# Reshaping an antibody against an ArsR-type helix-turn-helix protein

The starting design is an antibody Fv of 223 residues, made of heavy-chain (HC) and light-chain (LC) variable domains. Its target is an HTH arsR-type domain-containing protein from Mycoplasmatota, possibly one domain of a longer chain.

Target sequence: MNQDKAMMFKALSDENRLTILELLIQGETCGCTLIDKLPISQPTMTYHLNYLANAGLITSCKEGIWKKHHVDKAKIDELIDFLTALKTSEGTCRHD

Starting design: VH: QVQLQESGPGLVAPSQSLSITCTVSGFSLTDYFVNWVRQPPGKGLEWLGMINPDGNTYYNSALKSRLSISKDNSKSQVFLKMNSLHTDDTARYYCARSMSKGFDYWGQGTTLTVSS VL: DIVLTQSPASLSASVGETVTITCRASGNIRNLLAWYQQKQGKSPQLLVYSASKLADGVPSRFSGSGSGTQYSLKINSLQPEDFGSYYCQHDYSAPYTFGGGTKLEIK

Predicted structure:
Amino acid sequence: MNQDKAMMFKALSDENRLTILELLIQGETCGCTLIDKLPISQPTMTYHLNYLANAGLITSCKEGIWKKHHVDKAKIDELIDFLTALKTSEGTCRHD
Amino acid sequence: QVQLQESGPGLVAPSQSLSITCTVSGFSLTDYFVNWVRQPPGKGLEWLGMINPDGNTYYNSALKSRLSISKDNSKSQVFLKMNSLHTDDTARYYCARSMSKGFDYWGQGTTLTVSS
Amino acid sequence: DIVLTQSPASLSASVGETVTITCRASGNIRNLLAWYQQKQGKSPQLLVYSASKLADGVPSRFSGSGSGTQYSLKINSLQPEDFGSYYCQHDYSAPYTFGGGTKLEIK
């Protein structure tokens, strides 16, 4: 749905959230190690992680005392498919 | 033009409640934290609490039992309520926005005097 | 809660001098430290965030440094408009506590 895609694009439109996604793909899956890599507060990190989770771009699970986060690659594929369709689509100018 | 402006009652009696409104413009309350800070006359700055874009709140632990922060995103307003006022609550009260670059914009503040 | 100890509490200096104000945190704040200037009767204004990054429009004669628990603000070649009060603040974890302040006076 385009509403779901709009939510995902809005989530991607922030420098810190893009950096979080990059770190997660590189294996920095623990919230504790993420805070070491970005110059943002603990409440702000929590806000961004929740934003990404609510948009469907990450999933989170509890492993002992640690909260681990993973990029949902199927959701990334949905965005890639949408952008690919926009690039390869042909439109025509029409009159009623 | 980011702006924040506090408005409040000015003078209240001890034991009454304080309600101060922060009206913002030039940014959305769904994108930024708003913080409350006070400054007693001739003294330093004291952080009171904040509200995040999602409406979650954080409070100064010493004041938590007396504080409530809420907001109305559609009116661009953040509210500070403090109960059971003491004369020690006499201060200038500020709101300030933040996200990841400190408190980059502050209101001019509003003075509260708690006196009989 | 993290306590910030700021020193000195007051400082006198002449135009053209260089001054340094320090801020010690009671725990590691991972460079999440800001500096504010407040002139008499005015709101605080952000100077530095993330320990060393200048806020927009702040003159380059201001600089922040430090790591872990020890931080400083340096003002090179003081100008008349630099006199006022200075506060450090951390934003590592709530509560976002302030230092006690430093009053910088001319002469």
């Amino acid at each position: 749905m385009n509403q779901d895609k709009a939510m995902m694009f809005k989530a991607l439109s922030d420098e810190n959230r893009l950096t979080i996604l990059e770190l997660l793909i590189q294996g920095e899956t623990c919230g504790c190690t993420l805070i070491d890599k970005l110059p943002i507060s603990q409440p702000t990190m929590t806000y961004h992680l929740n934003y990404l989770a609510n948009a469907g771009l990450i999933t989170s699970c509890k492993e002992g005392i640690w909260k681990k986060h993973h990029v949902d690659k199927a959701k990334i594929d949905e965005l890639i498919d949408f952008l690919t369709a926009l690039k390869t689509s042909e439109g025509t100018c029409r009159h009623d | 033009q980011v702006q924040l402006q506090e408005s409040g009652p000015g003078l209240v009696a001890p034991s009454q409640s304080l309600s101060i409104t922060c009206t913002v413009s030039g940014f959305s309350l769904t994108d930024y934290f708003v913080n409350w800070v006070r400054q007693p006359p001739g003294k330093g700055l004291e952080w009171l609490g904040m509200i995040n874009p999602d409406g979650n709140t954080y409070y100064n632990s010493a004041l938590k039992s007396r504080l409530s922060i809420s907001k109305d995103n559609s009116k661009s307003q953040v509210f500070l309520k403090m109960n059971s006022l003491h004369t020690d609550d006499t201060a200038r009260y500020y709101c300030a926005r933040s996200m990841s670059k400190g408190f980059d914009y502050w209101g001019q503040g509003t003075t509260l005097t708690v006196s009989s | 809660d993290i306590v910030l100890t700021q020193s000195p509490a007051s400082l006198s200096a002449s135009v053209g001098e260089t001054v340094t104000i320090t801020c010690r945190a009671s725990g590691n704040i991972r460079n999440l430290l800001a500096w504010y200037q407040q002139k008499q009767g005015k709101s605080p204004q952000l100077l530095v965030y993330s320990a060393s990054k200048l806020a927009d429009g702040v003159p380059s004669r201001f600089s922040g440094s430090g790591s872990g628990t020890q931080y400083s603000l340096k003002i090179n070649s003081l100008q008349p408009e630099d006199f006022g009060s200075y506060y450090c603040q951390h934003d590592y974890s709530a509560p976002y506590t302030f230092g006690g302040g430093t009053k910088l006076e001319i002469k």

Every structure here comes from a model, and every effect on binding is predicted from those structures, not measured. Numbering runs sequentially along each chain. Binder residues are marked HC or LC, and residues without a chain label belong to the target.

The Fv sits across a target loop, L38 to S41, and the helix that follows it. HC F33, HC M50 and HC Y58 gather around P43, with HC F33 also touching T44. HC P53 and HC M99 lie against Y47, and HC M99 makes a backbone hydrogen bond to T44.

On the other side, LC R30 forms a salt bridge with D36, and LC L32 covers P39 and I40. LC Y92 rests against Q42 and hydrogen-bonds to it, including backbone to backbone. LC Y96 hydrogen-bonds to S41 and touches both S41 and P43.

Each mutant is made from the incumbent, the best design so far, and compared with it. Mutations carry forward only when the mutant becomes the new incumbent.

## LC L32F/Y92Q

Does the LC L32F/Y92Q mutant retain, exceed or fall short of the incumbent's predicted binding?

Result: It falls short. LC F32 still covers P39 and I40 and now reaches S41. LC Q92 keeps the backbone bond to Q42 but loses the tyrosine's other contacts there. The LC R30 salt bridge and the hold of LC Y96 on S41 also disappear. The larger ring at LC 32 may crowd the target loop, though this pair cannot separate the two mutations.

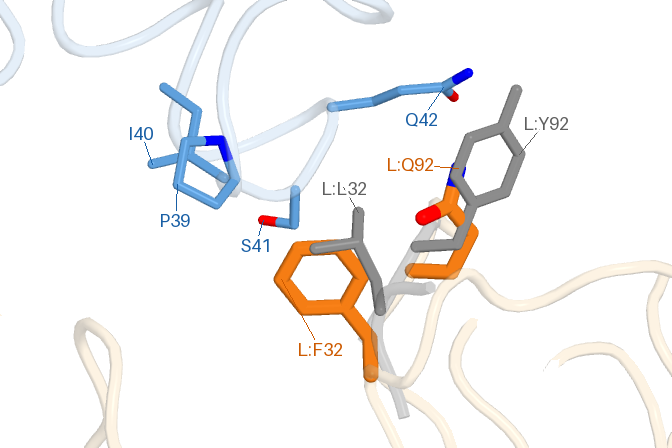
LC L32F/Y92Q beside target P39, I40, S41 and Q42, with old side chains gray, new ones orange and target residues blue. The close-ups each come from a single predicted structure, whose polar contacts are dashed; the text goes by what most predictions agree on, which may be fewer bonds.

## HC Y58D

Is HC Y58D expected to reinforce the interaction with the target?

Result: No, it is expected to undermine it severely. HC Y58 lies against P43, and with aspartate in its place the Fv cannot be positioned reliably. Aromatic rings pair well with proline, so a short, charged side chain probably leaves this nonpolar patch without a suitable partner.

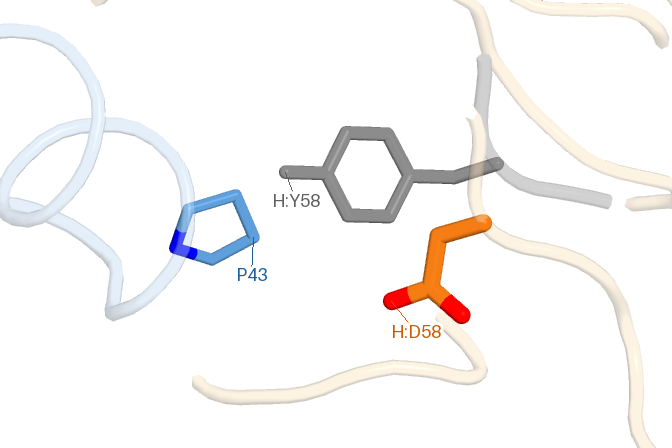
HC Y58D beside target P43.

## HC F33M/LC K53Y

True or false: is the HC F33M/LC K53Y mutant predicted to bind less tightly than the incumbent?

Result: True, far less tightly. HC F33 covers P43 and T44, whereas LC K53 only grazes P39. The mutant has no dependable modelled placement, so its contacts are unknown. Trading a central flat ring for flexible methionine seems the likelier cause, but neither mutation is tested alone.

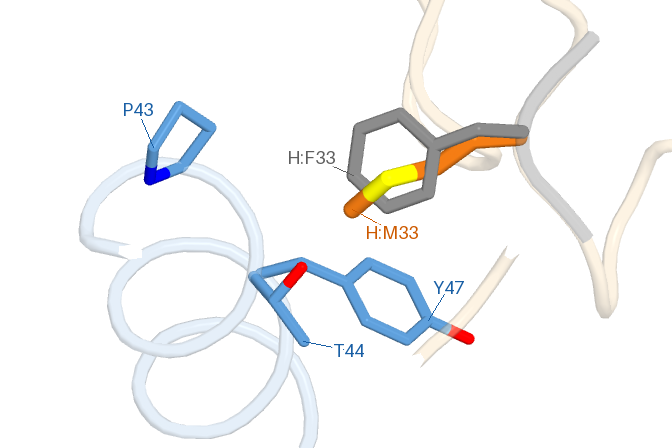
HC F33M with target P43, T44 and Y47.

## LC R30K/Y96L

Hypothetically, would LC R30K/Y96L make the Fv worse or better at binding its target?

Result: Worse, by prediction. LC K30 keeps the positive charge and the salt bridge to D36. LC L96, lacking both hydroxyl and ring, gives up the hydrogen bond to S41 and the packing against S41 and P43. The contacts point toward the lost tyrosine, although the lysine may contribute.

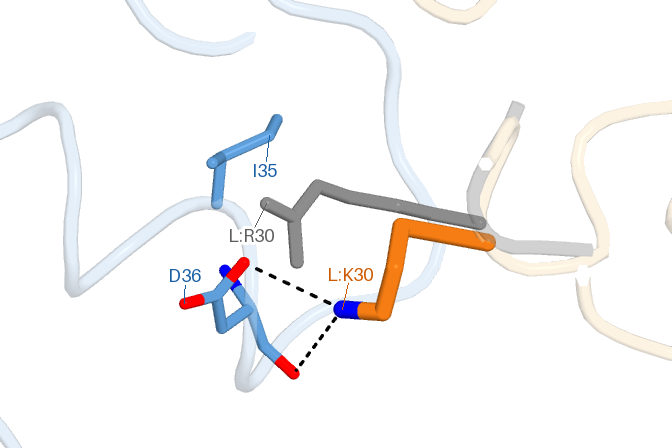
LC R30K next to target I35 and D36.

## LC S93G

Would LC S93G count as an affinity-maturing mutation?

Result: Yes, predicted affinity rises, and this mutant becomes the incumbent. Serine and glycine alike only brush Q42 and P43. Elsewhere, HC F33 gains contact with Y47 while LC Y96 loses contact with P43. Glycine's backbone freedom may let the Fv settle differently, but the local contacts do not explain the gain.

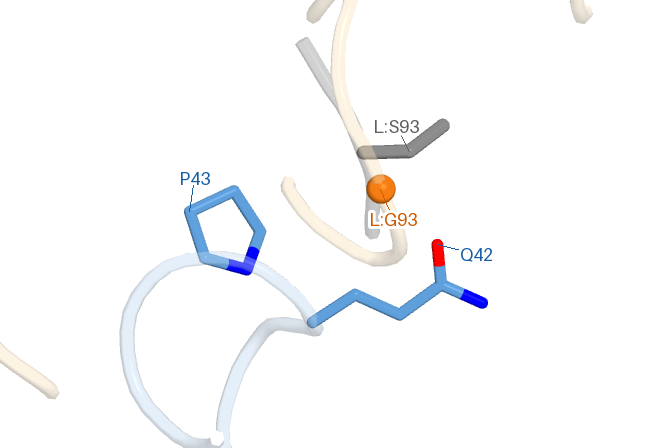
LC S93G near target Q42 and P43.

## HC D54M/S100E

Will HC D54M/S100E let the Fv engage the target more strongly?

Result: Yes, more strongly in the model, and both mutations carry forward. HC D54 touches only Y47, while the longer, nonpolar methionine spreads across Y47, N50 and Y51. HC S100 hardly reaches the target, while glutamate hydrogen-bonds to N16 and H48 and lies against I40, despite approaching the like charge of D14. LC Y96 also regains P43. Added reach plausibly helps at both positions, in unknown shares.

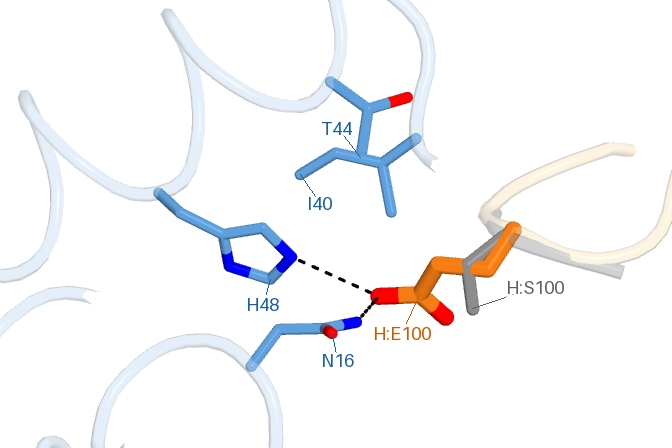
HC S100E among target N16, I40, T44 and H48.

## HC P53F/M54F

Is the HC P53F/M54F mutant computed to retain, exceed or fall short of the incumbent's binding?

Result: It falls far short. HC P53 sits against Y47, and HC M54 follows the helix along Y47, N50 and Y51. With phenylalanine at both positions, no trustworthy complex emerges. Adjacent rings may be too bulky for this surface, and removing proline may also change the binder loop's shape.

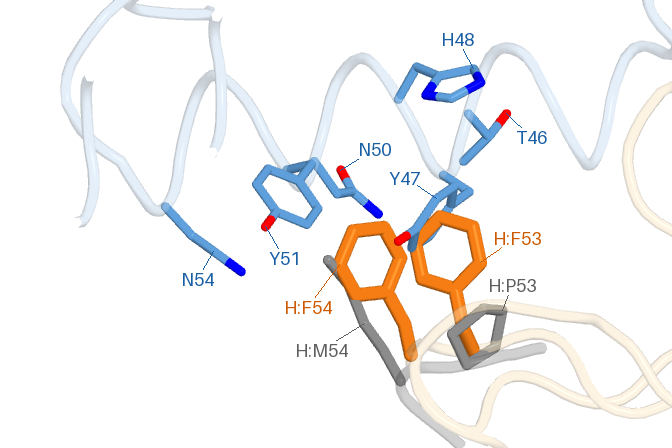
HC P53F/M54F laid onto the earlier design's pose, with target T46, Y47, H48, N50, Y51 and N54.

## HC E100K/LC D91G

Is the modelled interaction likely to be reinforced by HC E100K/LC D91G?

Result: No, it is likely to be greatly undermined. HC E100 bonds to N16 and H48, and LC D91 skims S41; the mutant's placement is too uncertain to read. Lysine might seem a natural partner for nearby D14, but its side chain cannot accept hydrogen bonds as glutamate does. Glycine at LC 91 could also loosen its loop, so either mutation may be responsible.

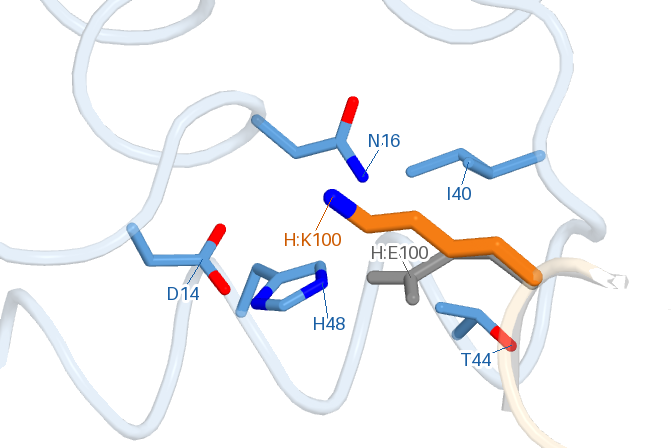
HC E100K superimposed on the earlier design's pose, with target D14, N16, I40, T44 and H48.

## HC N52D/LC Y92F

Is it true or false that the HC N52D/LC Y92F mutant binds less tightly than the incumbent?

Result: False; it is predicted to bind more tightly and becomes the incumbent. HC 52 makes only glancing contact with Y47, as asparagine or aspartate. LC Y92 by now holds Q42 through the backbone alone, and phenylalanine preserves that bond without needing a hydroxyl. These unchanged contacts leave the improvement unexplained.

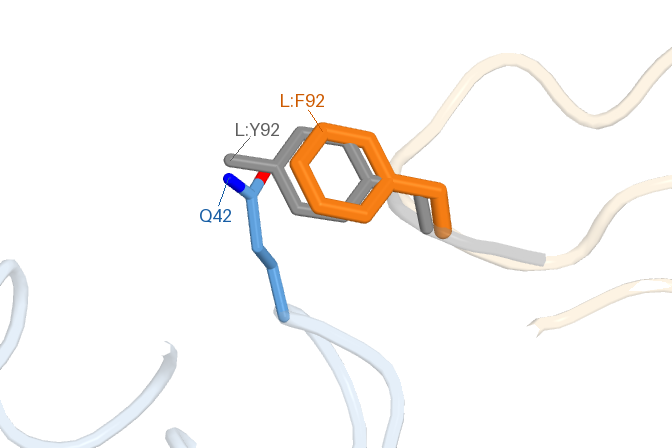
LC Y92F beside target Q42.

## LC F92Y

Would the reversal LC F92Y make predicted binding worse or better?

Result: Neither, and the incumbent keeps LC F92. The backbone bond to Q42 persists with either ring, so the hydroxyl appears to matter little. Since this mutant still carries HC N52D, the comparison suggests that the aspartate supplies most of the preceding gain.

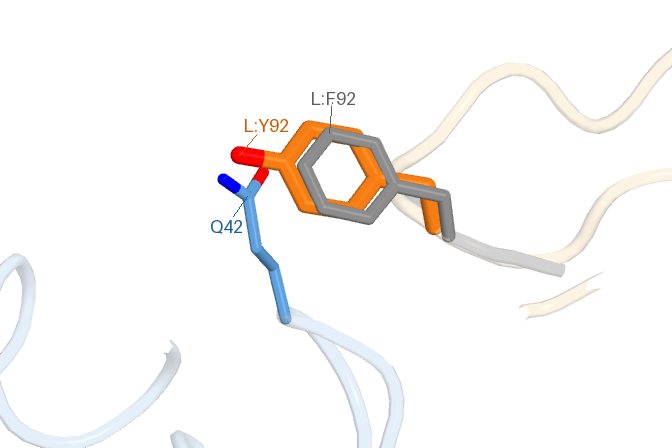
LC F92Y beside target Q42.

## HC M50A/LC R30Y

Would HC M50A/LC R30Y be considered an affinity-maturing change?

Result: No, it sharply erodes predicted affinity. Alanine is too short to replace HC M50 against P43. In the incumbent, LC R30 lies along I35 and hydrogen-bonds to the backbone of I35 and L38, whereas tyrosine merely grazes D36 and P39. HC F33 also loses Y47, though LC F92 gains packing against Q42. Both mutated positions give up contacts, so both may contribute.

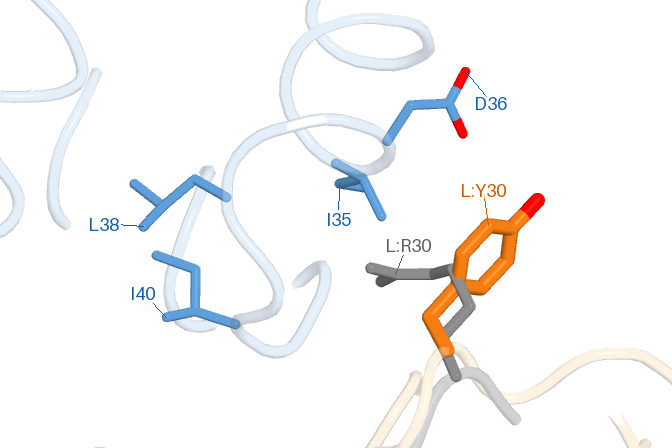
LC R30Y with target I35, D36, L38 and I40.

## HC Y58R

Will HC Y58R give the Fv a stronger hold on the target?

Result: No, the predicted hold is weaker. Arginine still lies against P43, and LC Y96 adds packing against S41. The long arginine side chain may partly stand in for the ring, as aspartate seemingly cannot. Both charged replacements lose to tyrosine, which suggests that P43 prefers an aromatic face here.

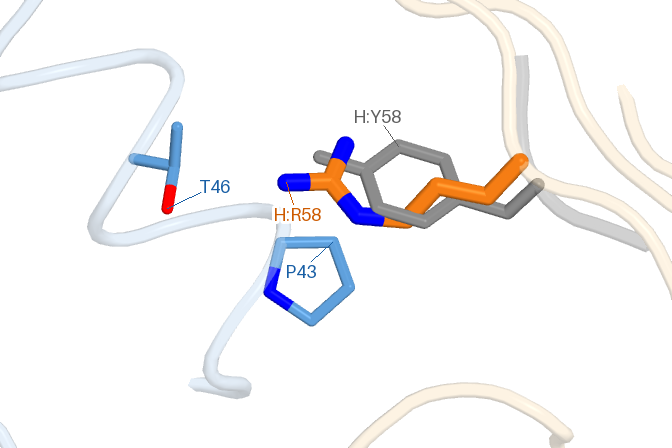
HC Y58R near target P43 and T46.

## HC M54E

Does the HC M54E mutant match, exceed or fall short of the incumbent in modelled binding?

Result: It falls short. Glutamate keeps contact with Y47 and adds a hydrogen bond to target N54, but loses methionine's packing against N50 and Y51. Nonpolar coverage of this tyrosine-bearing helix face appears to be worth more than the new polar bond.

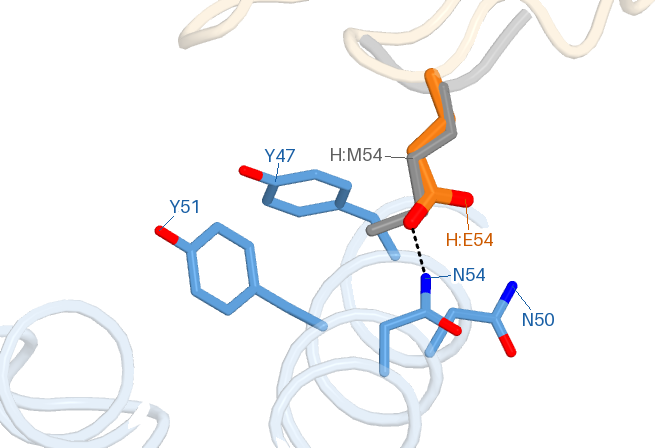
HC M54E with target Y47, N50, Y51 and N54.

## LC I29V/N31R

Is LC I29V/N31R likely to reinforce the interaction?

Result: No, it is predicted to stay much as it is, and the incumbent stands. Neither position keeps a lasting contact with the target before or after, so the added positive charge apparently finds no partner. LC F92 gains packing against Q42 without evident benefit.

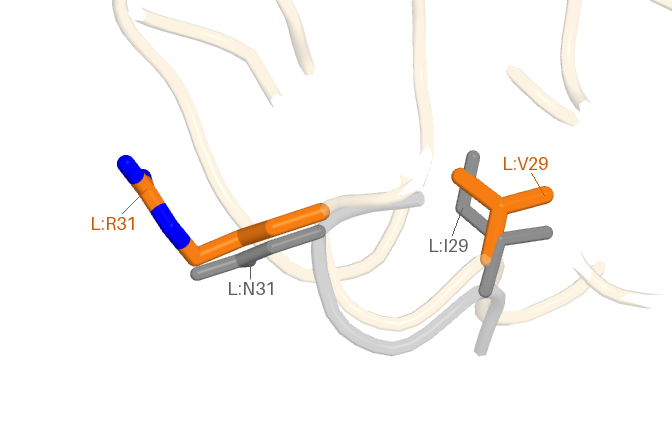
LC I29V/N31R, with no target residue near enough to draw.

## HC F103L/LC I29V

True or false: does the HC F103L/LC I29V mutant bind less tightly than the incumbent?

Result: False; computed binding is roughly equal, and neither mutation is kept. Both shrink a hydrophobic side chain that does not engage the target, which probably explains why they are tolerated. LC F92 again settles against Q42.

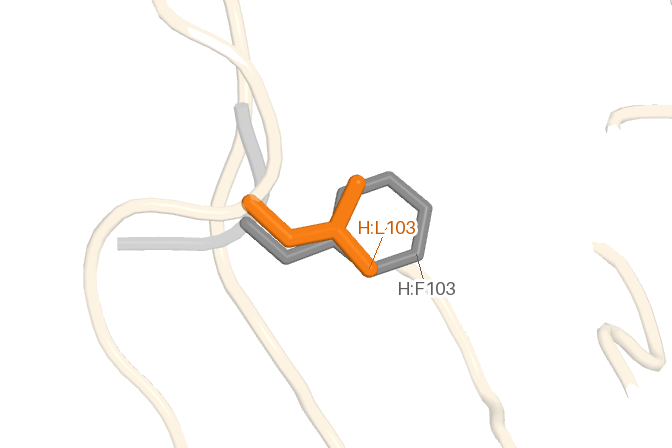
HC F103L, with no target residue close enough to appear.

## LC I29V/G93S

Hypothetically, would LC I29V/G93S leave the Fv a worse binder or a better one?

Result: Neither, by prediction, so the incumbent stays. LC V29 remains off the target, and LC S93 brushes Q42 and P43 as glycine does. LC L32 picks up S41, and LC F92 adds packing against Q42. Glycine's earlier advantage does not show here, so it may depend on the surrounding sequence.

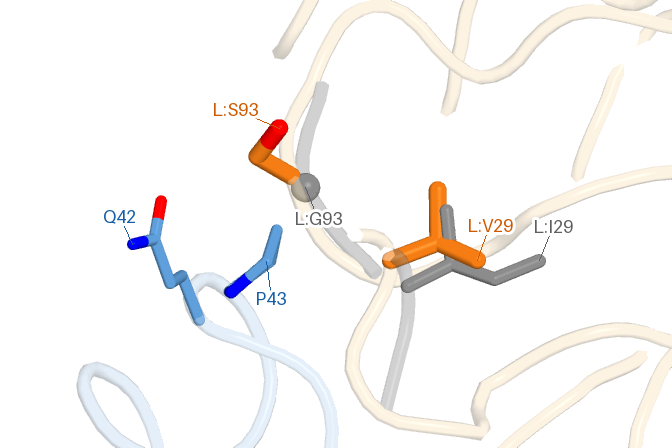
LC I29V/G93S with target Q42 and P43.

## LC L32F

Would LC L32F on its own mature affinity?

Result: No, it erodes predicted affinity. Phenylalanine keeps P39 and I40 and adds S41, while HC M54 gains target N54. However, HC F33 loses Y47, and HC E100 loses its packing against I40 along with its closeness to D14. The bulkier ring may nudge the whole Fv out of its fit, which is consistent with the earlier loss for LC L32F/Y92Q.

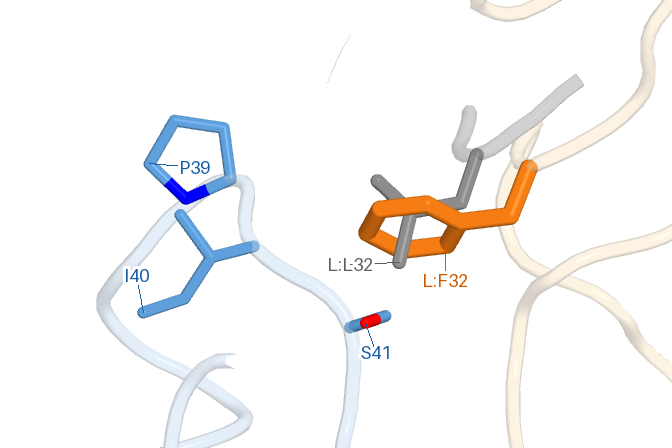
LC L32F against target P39, I40 and S41.

## HC P53E/N56I

Will HC P53E/N56I let the binder engage the target more strongly?

Result: No, far less strongly in the model. HC E53 still touches Y47, while HC I56 loses the asparagine's faint contact with N50. The larger change is at the unmutated HC M54, which lets go of Y47, N50 and Y51. Proline may hold the loop in a shape that presents this methionine, though HC N56I could share the blame.

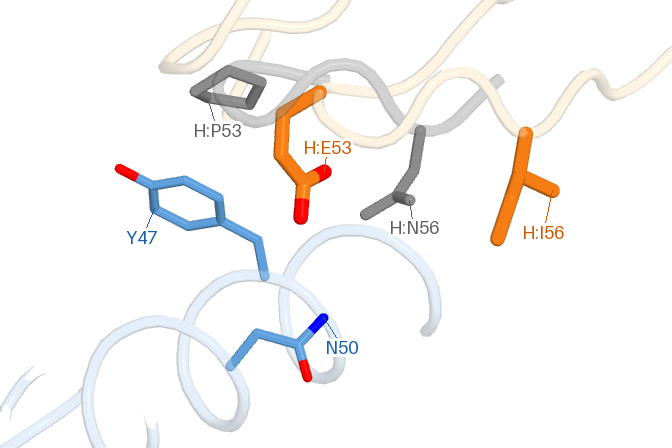
HC P53E/N56I near target Y47 and N50.

## The final design

The best design overall carries HC N52D/D54M/S100E and LC Y92F/S93G. It is predicted to bind far better than the starting design, and its modelled interface is moderately confident.

Final design: VH: QVQLQESGPGLVAPSQSLSITCTVSGFSLTDYFVNWVRQPPGKGLEWLGMIDPMGNTYYNSALKSRLSISKDNSKSQVFLKMNSLHTDDTARYYCARSMEKGFDYWGQGTTLTVSS VL: DIVLTQSPASLSASVGETVTITCRASGNIRNLLAWYQQKQGKSPQLLVYSASKLADGVPSRFSGSGSGTQYSLKINSLQPEDFGSYYCQHDFGAPYTFGGGTKLEIK

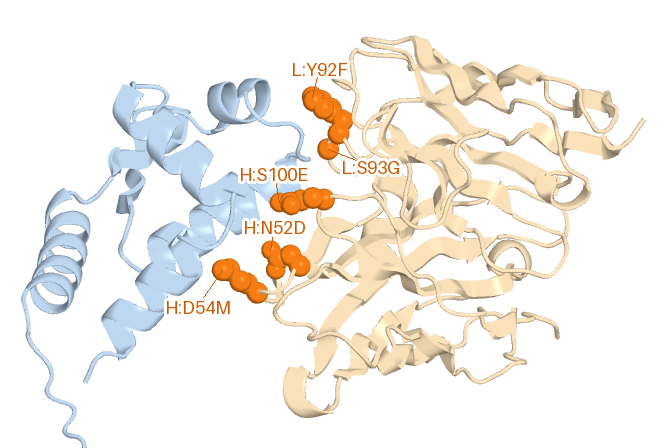
The whole final complex, with the target pale blue, the binder pale orange and side chains that differ from the start as orange spheres.

## What does this target want from a binder?

The predictions favor aromatic and nonpolar side chains around P43, supplied by HC F33, HC M50, HC Y58 and LC Y96. The evidence is cleanest for the ring at HC 58, since the others change only in pairs. Along Y47, N50 and Y51, they favor flexible, nonpolar methionine at HC 54, with proline kept beside it. Aspartate at HC 52 appears helpful for reasons the contacts do not reveal.

The favored polar contacts are glutamate at HC 100 reaching N16 and H48, arginine at LC 30 reaching the I35 and L38 backbone, and LC Y96 bonding to S41. Backbone bonds from HC M99 to T44 and from LC 92 to Q42 complete the interface, with phenylalanine or tyrosine serving equally at LC 92.

The predictions argue against aspartate or arginine at HC 58, glutamate at HC 54, and phenylalanine in place of leucine at LC 32. Pairs that replace HC P53 or reverse the charge at HC 100 fare very poorly, while mutations away from the target bring no clear gain. An added contact is favored only when the rest of the fit holds up.